# A minibinder against a Chloroflexota YbaB/EbfC protein

The surface the binder covers is mostly helical: a stretch near the target's N-terminus, another near its C-terminus, and a loop between them in sequence. It mixes leucines, isoleucines and methionines with polar and charged side chains. The target is a nucleoid-associated protein of the YbaB/EbfC family from Chloroflexota, and the binder is a two-helix minibinder of 75 residues.

Target sequence: MSRQKNKPNKLSKGAGGIKGKFKQIQQLKQMQEEMKKTRSALAKEVVTVVSSEGGVTIEITGDQRVENILISKEFFASVDAKSLEDVLVKSVNEAIEQSQSLAASRLEKLTSGLGLGLS

Starting binder: MSAIQELFRKLEKLIPKHIKEAIKILKNEELDSEEVEEEIEKLNEKFIKEMRRLLREYRRREEEERKKRKKKKKK

Co-folded model of the target and the binder:
């Protein structure tokens, strides 16, 4: 008669087959939610970088938004504009690198649960 | 956009796309159990291949960004 009457319940067939694929989908949904949380947390997490002489402090988020630049009055009084510009360039670039490292570390934790790893 | 930001963006698109396609296969009444298994396996292989491609591209772009920073420091 009709082959469709004989189709078994797809979810009940094979303990490791369909059930295993459904579990994999649930794991991916969990990862999707964790990625959303991670992106939101990185936007709010602040990394602080201090120049080697201590006169400049950069605050940057995990999504590479500079939130604050602090220049001490003592340092400002002790340098000319060119020297300040050089320290700022170095400090901002270090802050960007640290922000990128933070984001990479968080993503590595997420992807390691899938066995894919970033490093 | 940095290499790590681009990887985040691409993963946020890839994963829900895979989930949606897998659910469509599981709900397809035109497929028997064996056909569902075959289609899910094909989809998973494609997903793993794409994940590996994205990770390779991320590593390449990260290395390019690192080299550009080294060139600027020498100026």
């Amino acid at each position: 008669m009709s082959r469709q009457k004989n189709k078994p319940n797809k979810l009940s067939k094979g303990a490791g087959g369909i059930k295993g694929k459904f579990k994999q989908i649930q794991q991916l949904k969990q990862m999707q939610e964790e990625m959303k949380k991670t992106r939101s947390a990185l936007a709010k997490e602040v990394v602080t970088v201090v120049s080697s002489e201590g006169g400049v402090t950069i605050e940057i988020t995990g999504d590479q938004r500079v939130e604050n630049i602090l220049i001490s009055k003592e340092f400002f009084a002790s340098v000319d504009a060119k020297s300040l510009e050089d320290v700022l360039v170095k400090s901002v670039n270090e802050a960007i690198e640290q922000s990128q490292s933070l984001a990479a570390s968080r993503l590595e934790k997420l992807t390691s649960g899938l066995g894919l790893g970033l490093s | 956009m940095s290499a790590i930001q681009e990887l985040f963006r691409k993963l946020e698109k890839l994963i829900p796309k895979h989930i949606k396609e897998a659910i469509k296969i599981l709900k397809n009444e035109e497929l028997d159990s064996e056909e569902v298994e075959e289609e899910i396996e094909k989809l998973n292989e494609k997903f793993i291949k794409e994940m590996r491609r994205l990770l390779r591209e991320y590593r390449r772009r990260e290395e390019e960004e690192r080299k550009k920073r080294k060139k600027k420091k020498k100026k």

All structures and binding outcomes here are computational estimates, and none has been measured. Each step makes one or more swaps in the reference, the best design so far, and is compared with it.

## The ends of the binder and helix 2

The first step is R69W. Binder Arg69, late in helix 2, lies against target Glu97 and forms a salt bridge with it. Computed binding goes up, and this design becomes the reference. Trp69 rests on target Asn93 instead, while binder Gln5 gains a side-chain hydrogen bond to target Asp63. A broad ring may serve better here than an exposed ion pair, which competes with water.

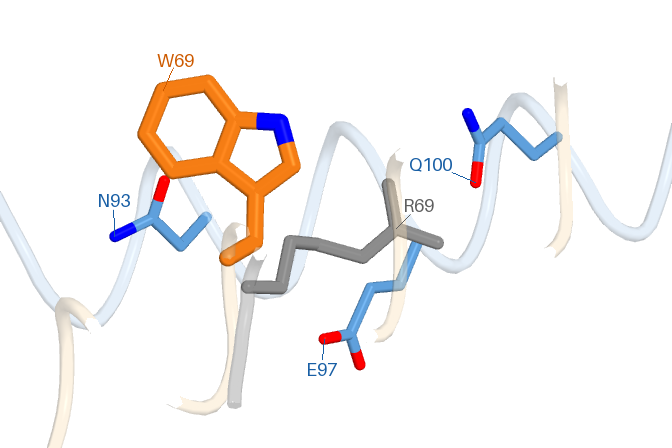
R69W near target Asn93, Glu97 and Gln100, with the old side chain gray, the new one orange and target residues blue. Here and below, any dashes link polar atoms that lie close in one sampled model; the text counts only contacts that most of the models share.

R59Q/R66G replaces binder Arg59, which has no steady contact, and Arg66, which hydrogen-bonds to target Gln100. The design ranks about the same, so the reference stays. Gln59 only grazes target Leu118, and Gly66 grazes Gln100. The lost hydrogen bond seems to be worth little.

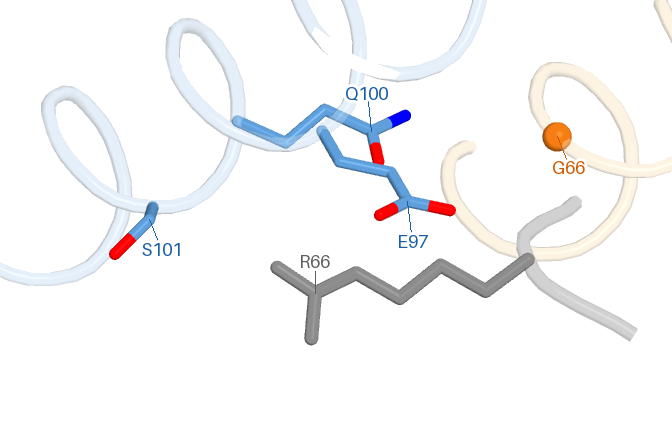
R66G with target Glu97, Gln100 and Ser101.

In L55M/K70L, binder Leu55 starts against target Leu107 and Leu118, and Lys70 just reaches target Glu97. Computed binding holds level, and neither swap is kept. Met55 retains Leu107, while Leu70 brushes target Asn93 and Glu97. Methionine is plausibly an adequate hydrophobic substitute for leucine here.

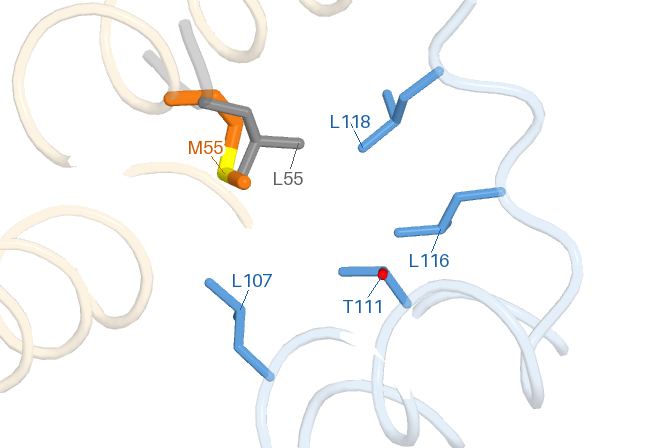
L55M with target Leu107, Thr111, Leu116 and Leu118.

S2N/I48T changes binder Ser2, which sits on target Gln64 ahead of helix 1, and Ile48 in helix 2, which has no lasting contact. The pair underperforms in silico and is dropped. Asn2 still meets Gln64 and Thr48 skims target Leu118, but binder Gln5 loses its hold on target Asp63, and the Arg66 hydrogen bond goes too. The N-terminus may be disturbed, though either swap could be responsible.

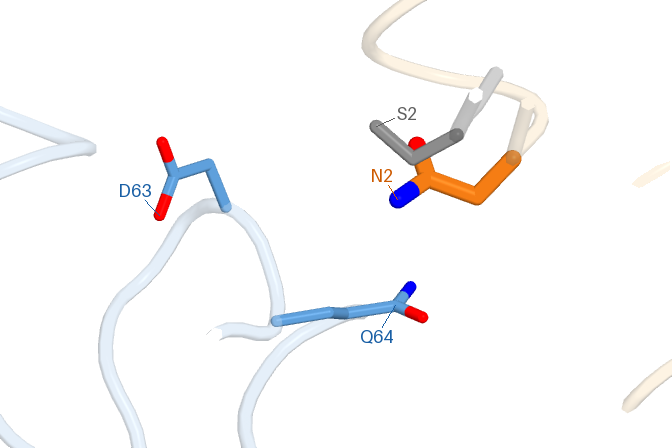
S2N with target Asp63 and Gln64.

## Helix 1 and the middle of the binder

L7P/L11A alters helix 1, where binder Leu7 contacts target Leu107 and binder Leu11 contacts target Met35. Computed binding falls sharply, and the reference stands. Pro7 makes no steady contact, Ala11 hardly reaches Met35, and binder Ile4 leaves target Ala103 and Leu107. Proline tends to break helices and alanine fills less space, so both may contribute.

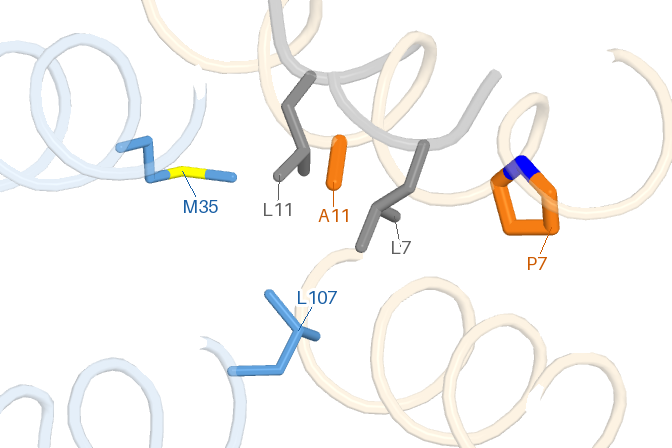
L7P/L11A with target Met35 and Leu107.

L11Y/E37A takes the same binder leucine off target Met35 and replaces binder Glu37, which lightly touches target Gly17 and Lys21. This design ranks far worse and is set aside. Tyr11 still lies on Met35 and Ala37 grazes Lys21, but the binder shifts position. A bulky ring with a hydroxyl may fit poorly where leucine sat, although E37A could share the blame.

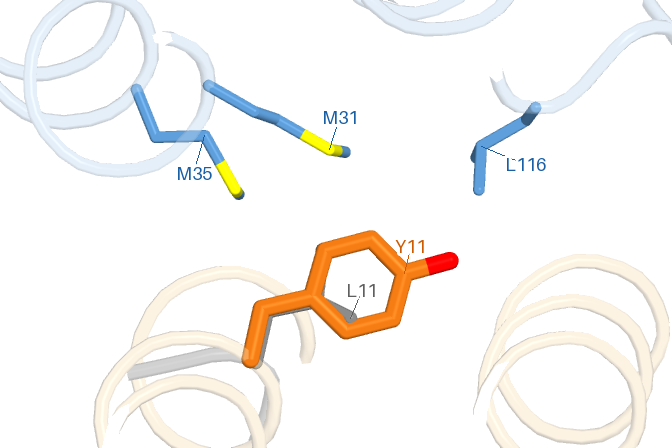
L11Y with target Met31, Met35 and Leu116.

E35Y/E41W acts early in helix 2, where binder Glu35 brushes target Arg3 and Glu41 has no stable partner. The ranking is essentially unchanged, as is the reference. Neither new ring finds a steady contact, which probably explains why the added aromatic surface brings nothing.

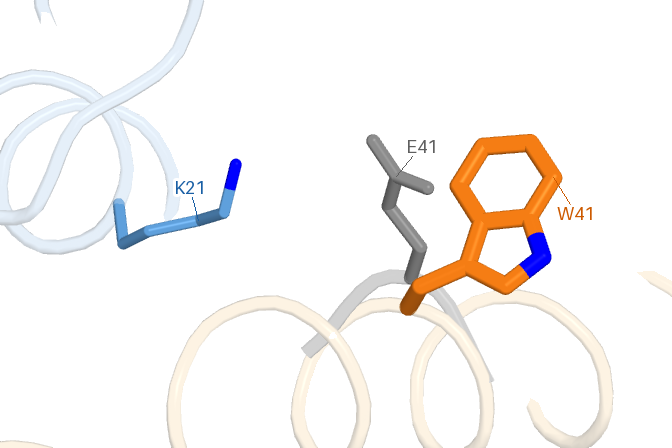
E41W near target Lys21.

I4V/E35Q shortens binder Ile4, which rests on target Ala103 and Leu107, and neutralizes binder Glu35 at the fringe of target Arg3. The pair is predicted to destabilize the complex and is not kept. Val4 meets target Gln100, Ala103 and Ala104 but not Leu107, Gln35 has no steady partner, and binder Gln5 lets go of target Asp63. Since replacing Glu35 was tolerated in the previous step, the shorter valine is the likelier cause, though it is not tested alone.

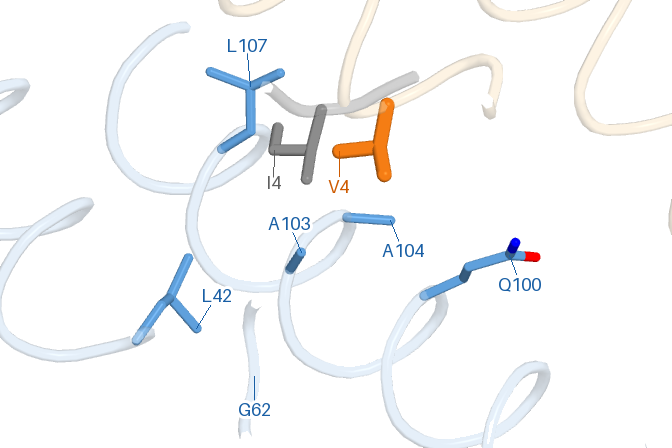
I4V with target Leu42, Gln100, Ala103, Ala104 and Leu107.

P16S/L55Y involves both helices: binder Pro16 just touches target Gln32, and Leu55 lies on target Leu107 and Leu118. The design outperforms the reference in silico and replaces it. Ser16 hydrogen-bonds to Gln32, and Tyr55 keeps both leucine contacts. Removing a proline may relax helix 1, and tyrosine offers a broader face than leucine or methionine, but the credit cannot be divided.

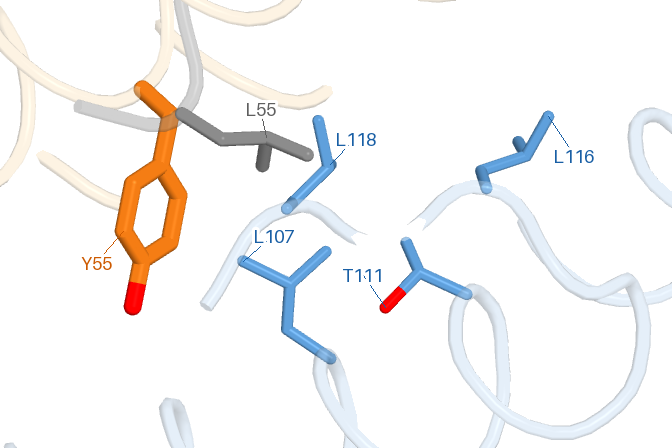
L55Y with target Leu107, Thr111, Leu116 and Leu118.

L26I/E41Y swaps binder Leu26, which lies against target Lys21 and Phe22, and Glu41, still without a steady partner. Computed binding is about the same, so the pair is left behind. Ile26 keeps those contacts and adds target Ile18, while Tyr41, like the earlier tryptophan, engages nothing consistently. Either leucine isomer appears to suit this patch.

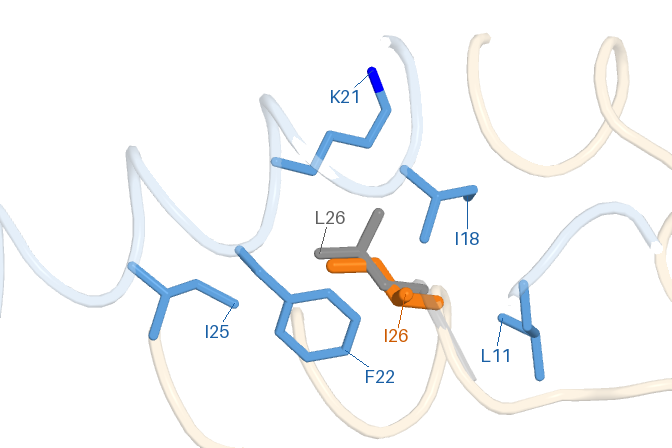
L26I with the target's Leu11, Ile18, Lys21, Phe22 and Ile25.

## The face around target Met35 and Arg39

In F8V/E12R, binder Phe8 starts among target Met35, Thr38, Arg39, Leu42 and Leu110, while Glu12 skims target Gln32 and Met35. The design underperforms badly in silico and is discarded. Val8 retains only Met35 and Arg39. Arg12 lies along target Met35 and Lys36 and has a backbone hydrogen bond with Gln32, but brings a positive charge close to target Arg39. Lost packing and charge repulsion are both plausible costs.

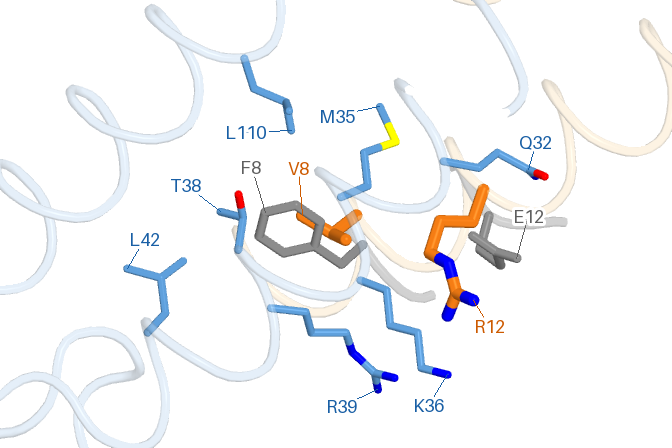
F8V/E12R with target Gln32, Met35, Lys36, Thr38, Arg39 and Leu42.

E12M/K27Y again replaces binder Glu12, with its light touch on target Gln32 and Met35, along with Lys27, which has no steady contact at the end of helix 1. The pair is predicted to stabilize the complex and is carried forward as the reference. The binder repositions, with Met12 against target Gln32, Met35 and Lys36, and Tyr27 against target Phe22. Methionine can probably cover this patch without arginine's charge, and tyrosine adds an aromatic contact, so either or both may help.

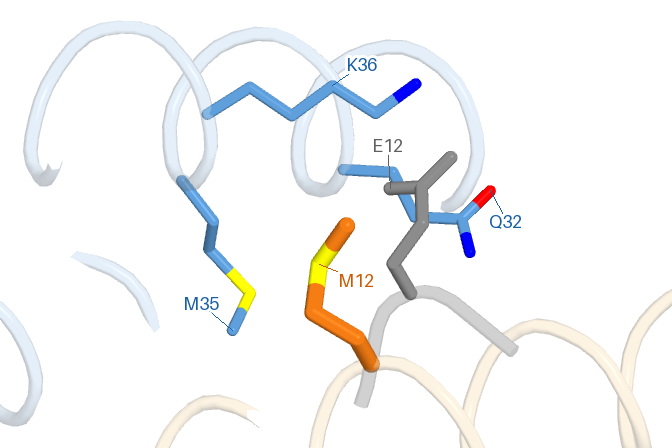
E12M with target Gln32, Met35 and Lys36.

F8L is a single swap at binder Phe8, now resting on target Arg39, Leu42 and Leu107. It ranks level with the reference and is not adopted. The binder shifts, Leu8 settles on target Met35, Thr38 and Arg39, and binder Ile4 takes over Leu42 and Leu107. The site seems to accept a large hydrophobic side chain without requiring a ring.

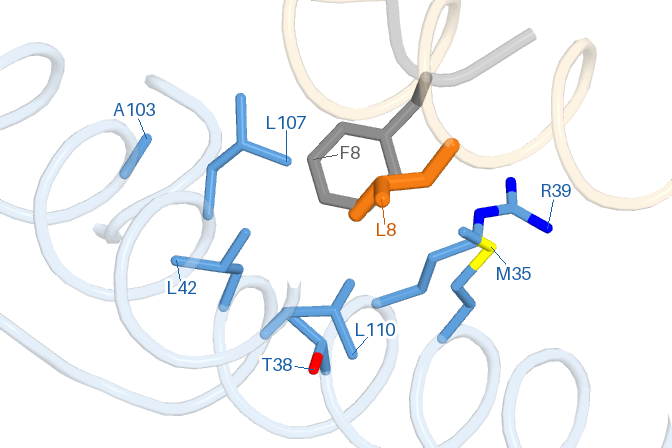
F8L with target Met35, Thr38, Arg39, Leu42 and Leu107.

## The target loop and C-terminal stretch

S2P changes binder Ser2, which now only brushes target Gln64. Computed binding goes down, and serine stays. Pro2 sits more closely on Gln64, while farther off binder Phe47 and Ile48 lose target Leu114, and binder Glu37 loses target Gly17. The local contacts do not explain the drop.

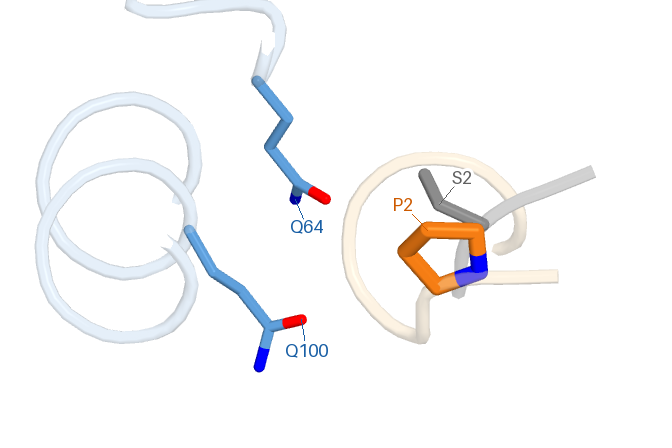
S2P with target Gln64 and Gln100.

Q5N/E62L replaces binder Gln5, now just touching target Asp63, and Glu62, whose negative charge lies near target Glu97. The predicted stability of the complex hardly moves, and the reference is retained. In a shifted pose, Asn5 grazes target Arg39 and Asp63, and Leu62 lies on target Gln100. Any benefit from removing the like charge may be small, or offset as binder Ile4 leaves target Gln100 and Ala104.

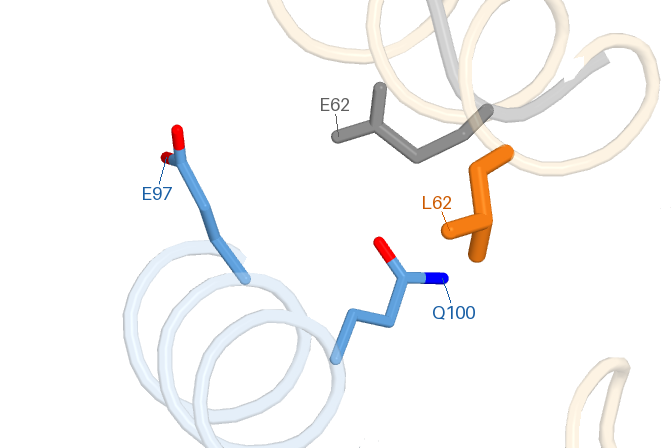
E62L with target Glu97 and Gln100.

I48K/M51Y alters binder Ile48 and Met51, both of which contact target Leu114. The design ranks worse and is not taken up. Tyr51 keeps that contact, but Lys48 has no steady partner. The hydrogen bond from binder Ser16 to target Gln32 disappears, as does a salt bridge that binder Glu41 has by now formed with target Lys21. Together with the earlier threonine, this suggests that position 48 prefers a hydrophobic residue, though neither swap was made alone.

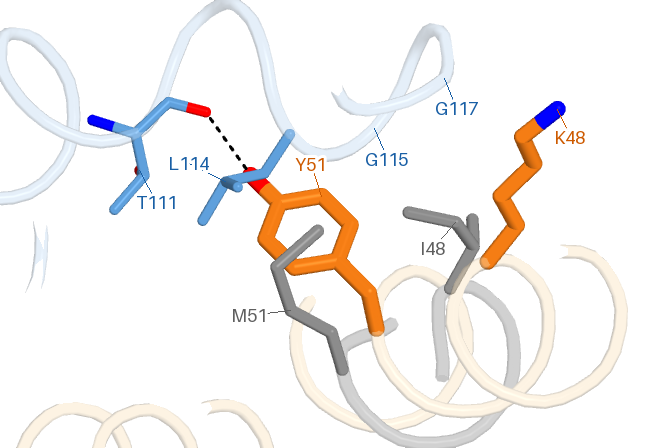
I48K/M51Y with target Thr111, Leu114, Gly115 and Gly117.

## Helix 1 beside target Leu107

L11E changes only binder Leu11, which in this reference lies on target Leu107. It is predicted to destabilize the complex severely and is rejected. The binder moves, Glu11 ends up against target Met35, and binder Phe8 also loses Leu107. A carboxylate is probably costly to bury among these hydrophobic side chains. With the alanine and tyrosine results, this points to a need for leucine-like size and character.

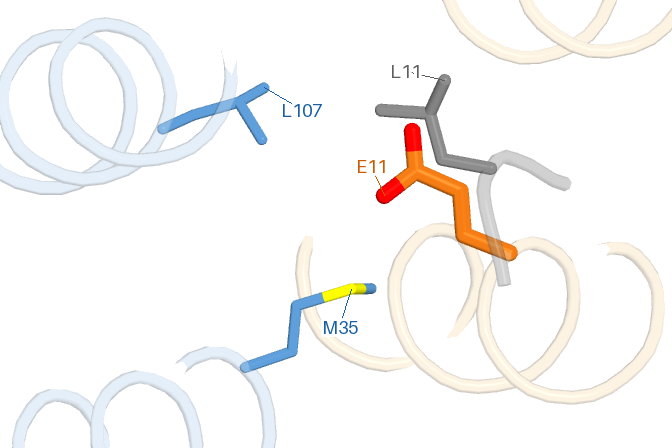
L11E with target Met35 and Leu107.

L7Y/L11R replaces binder Leu7 and Leu11, both in contact with target Leu107. Computed binding drops steeply, and the reference is unchanged. The prediction yields no reliable placement for the binder, so new contacts cannot be assigned. Extra bulk and a buried charge may both disrupt this hydrophobic patch.

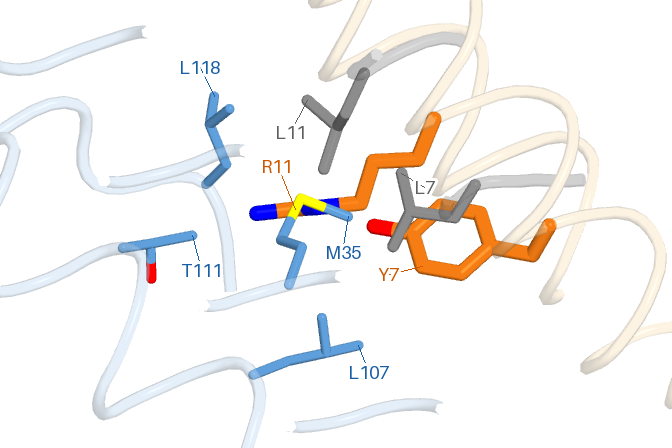
L7Y/L11R with target Met35, Leu107, Thr111 and Leu118.

## The whole interface

The best design overall carries E12M/P16S/K27Y/L55Y/R69W. It ranks far better than the starting binder, and its interface is predicted with confidence.

Final binder: MSAIQELFRKLMKLISKHIKEAIKILYNEELDSEEVEEEIEKLNEKFIKEMRRLYREYRRREEEERKKWKKKKKK

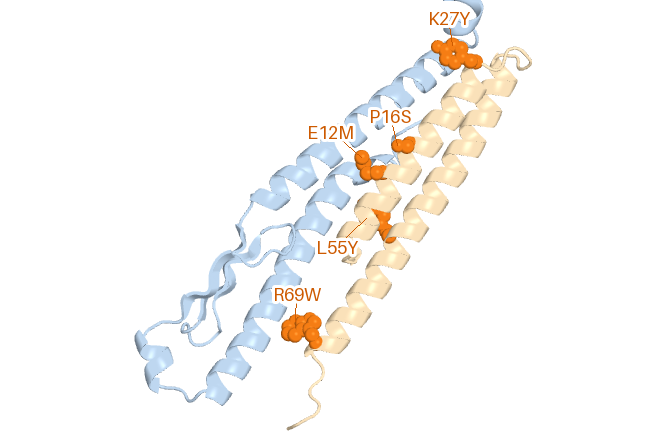
The final complex, with the target pale blue, the binder pale orange and the side chains that differ from the start as orange spheres.

The predictions favor a hydrophobic helix 1 face, with binder Ile4, Leu7, Phe8 and Leu11 set against target Leu42, Ala103, Ala104 and Leu107. Leu11 has the strongest support, since every design replacing it ranks far worse, while position 8 accepts phenylalanine or leucine. Further along, the favored design places Met12 by target Met35, Ser16 in a hydrogen bond with target Gln32, and Tyr27 on target Phe22.

On helix 2, the predictions favor hydrophobic residues at binder positions 47, 48 and 51 around target Leu114, and tryptophan at 69 on target Asn93. Binder Tyr55 ends up against target Glu108, hydrogen-bonded to target Thr111. Of the retained swaps, only R69W is shown to help on its own.

The computed results argue against a charge at binder position 11 and against proline at 2. With less certainty, because the swaps came in pairs, they also disfavor shrinking positions 4, 8 or 11, proline or tyrosine at 7, a polar residue at 48, and a positive charge next to target Arg39. Aromatic rings that find no partner on the target bring no predicted gain.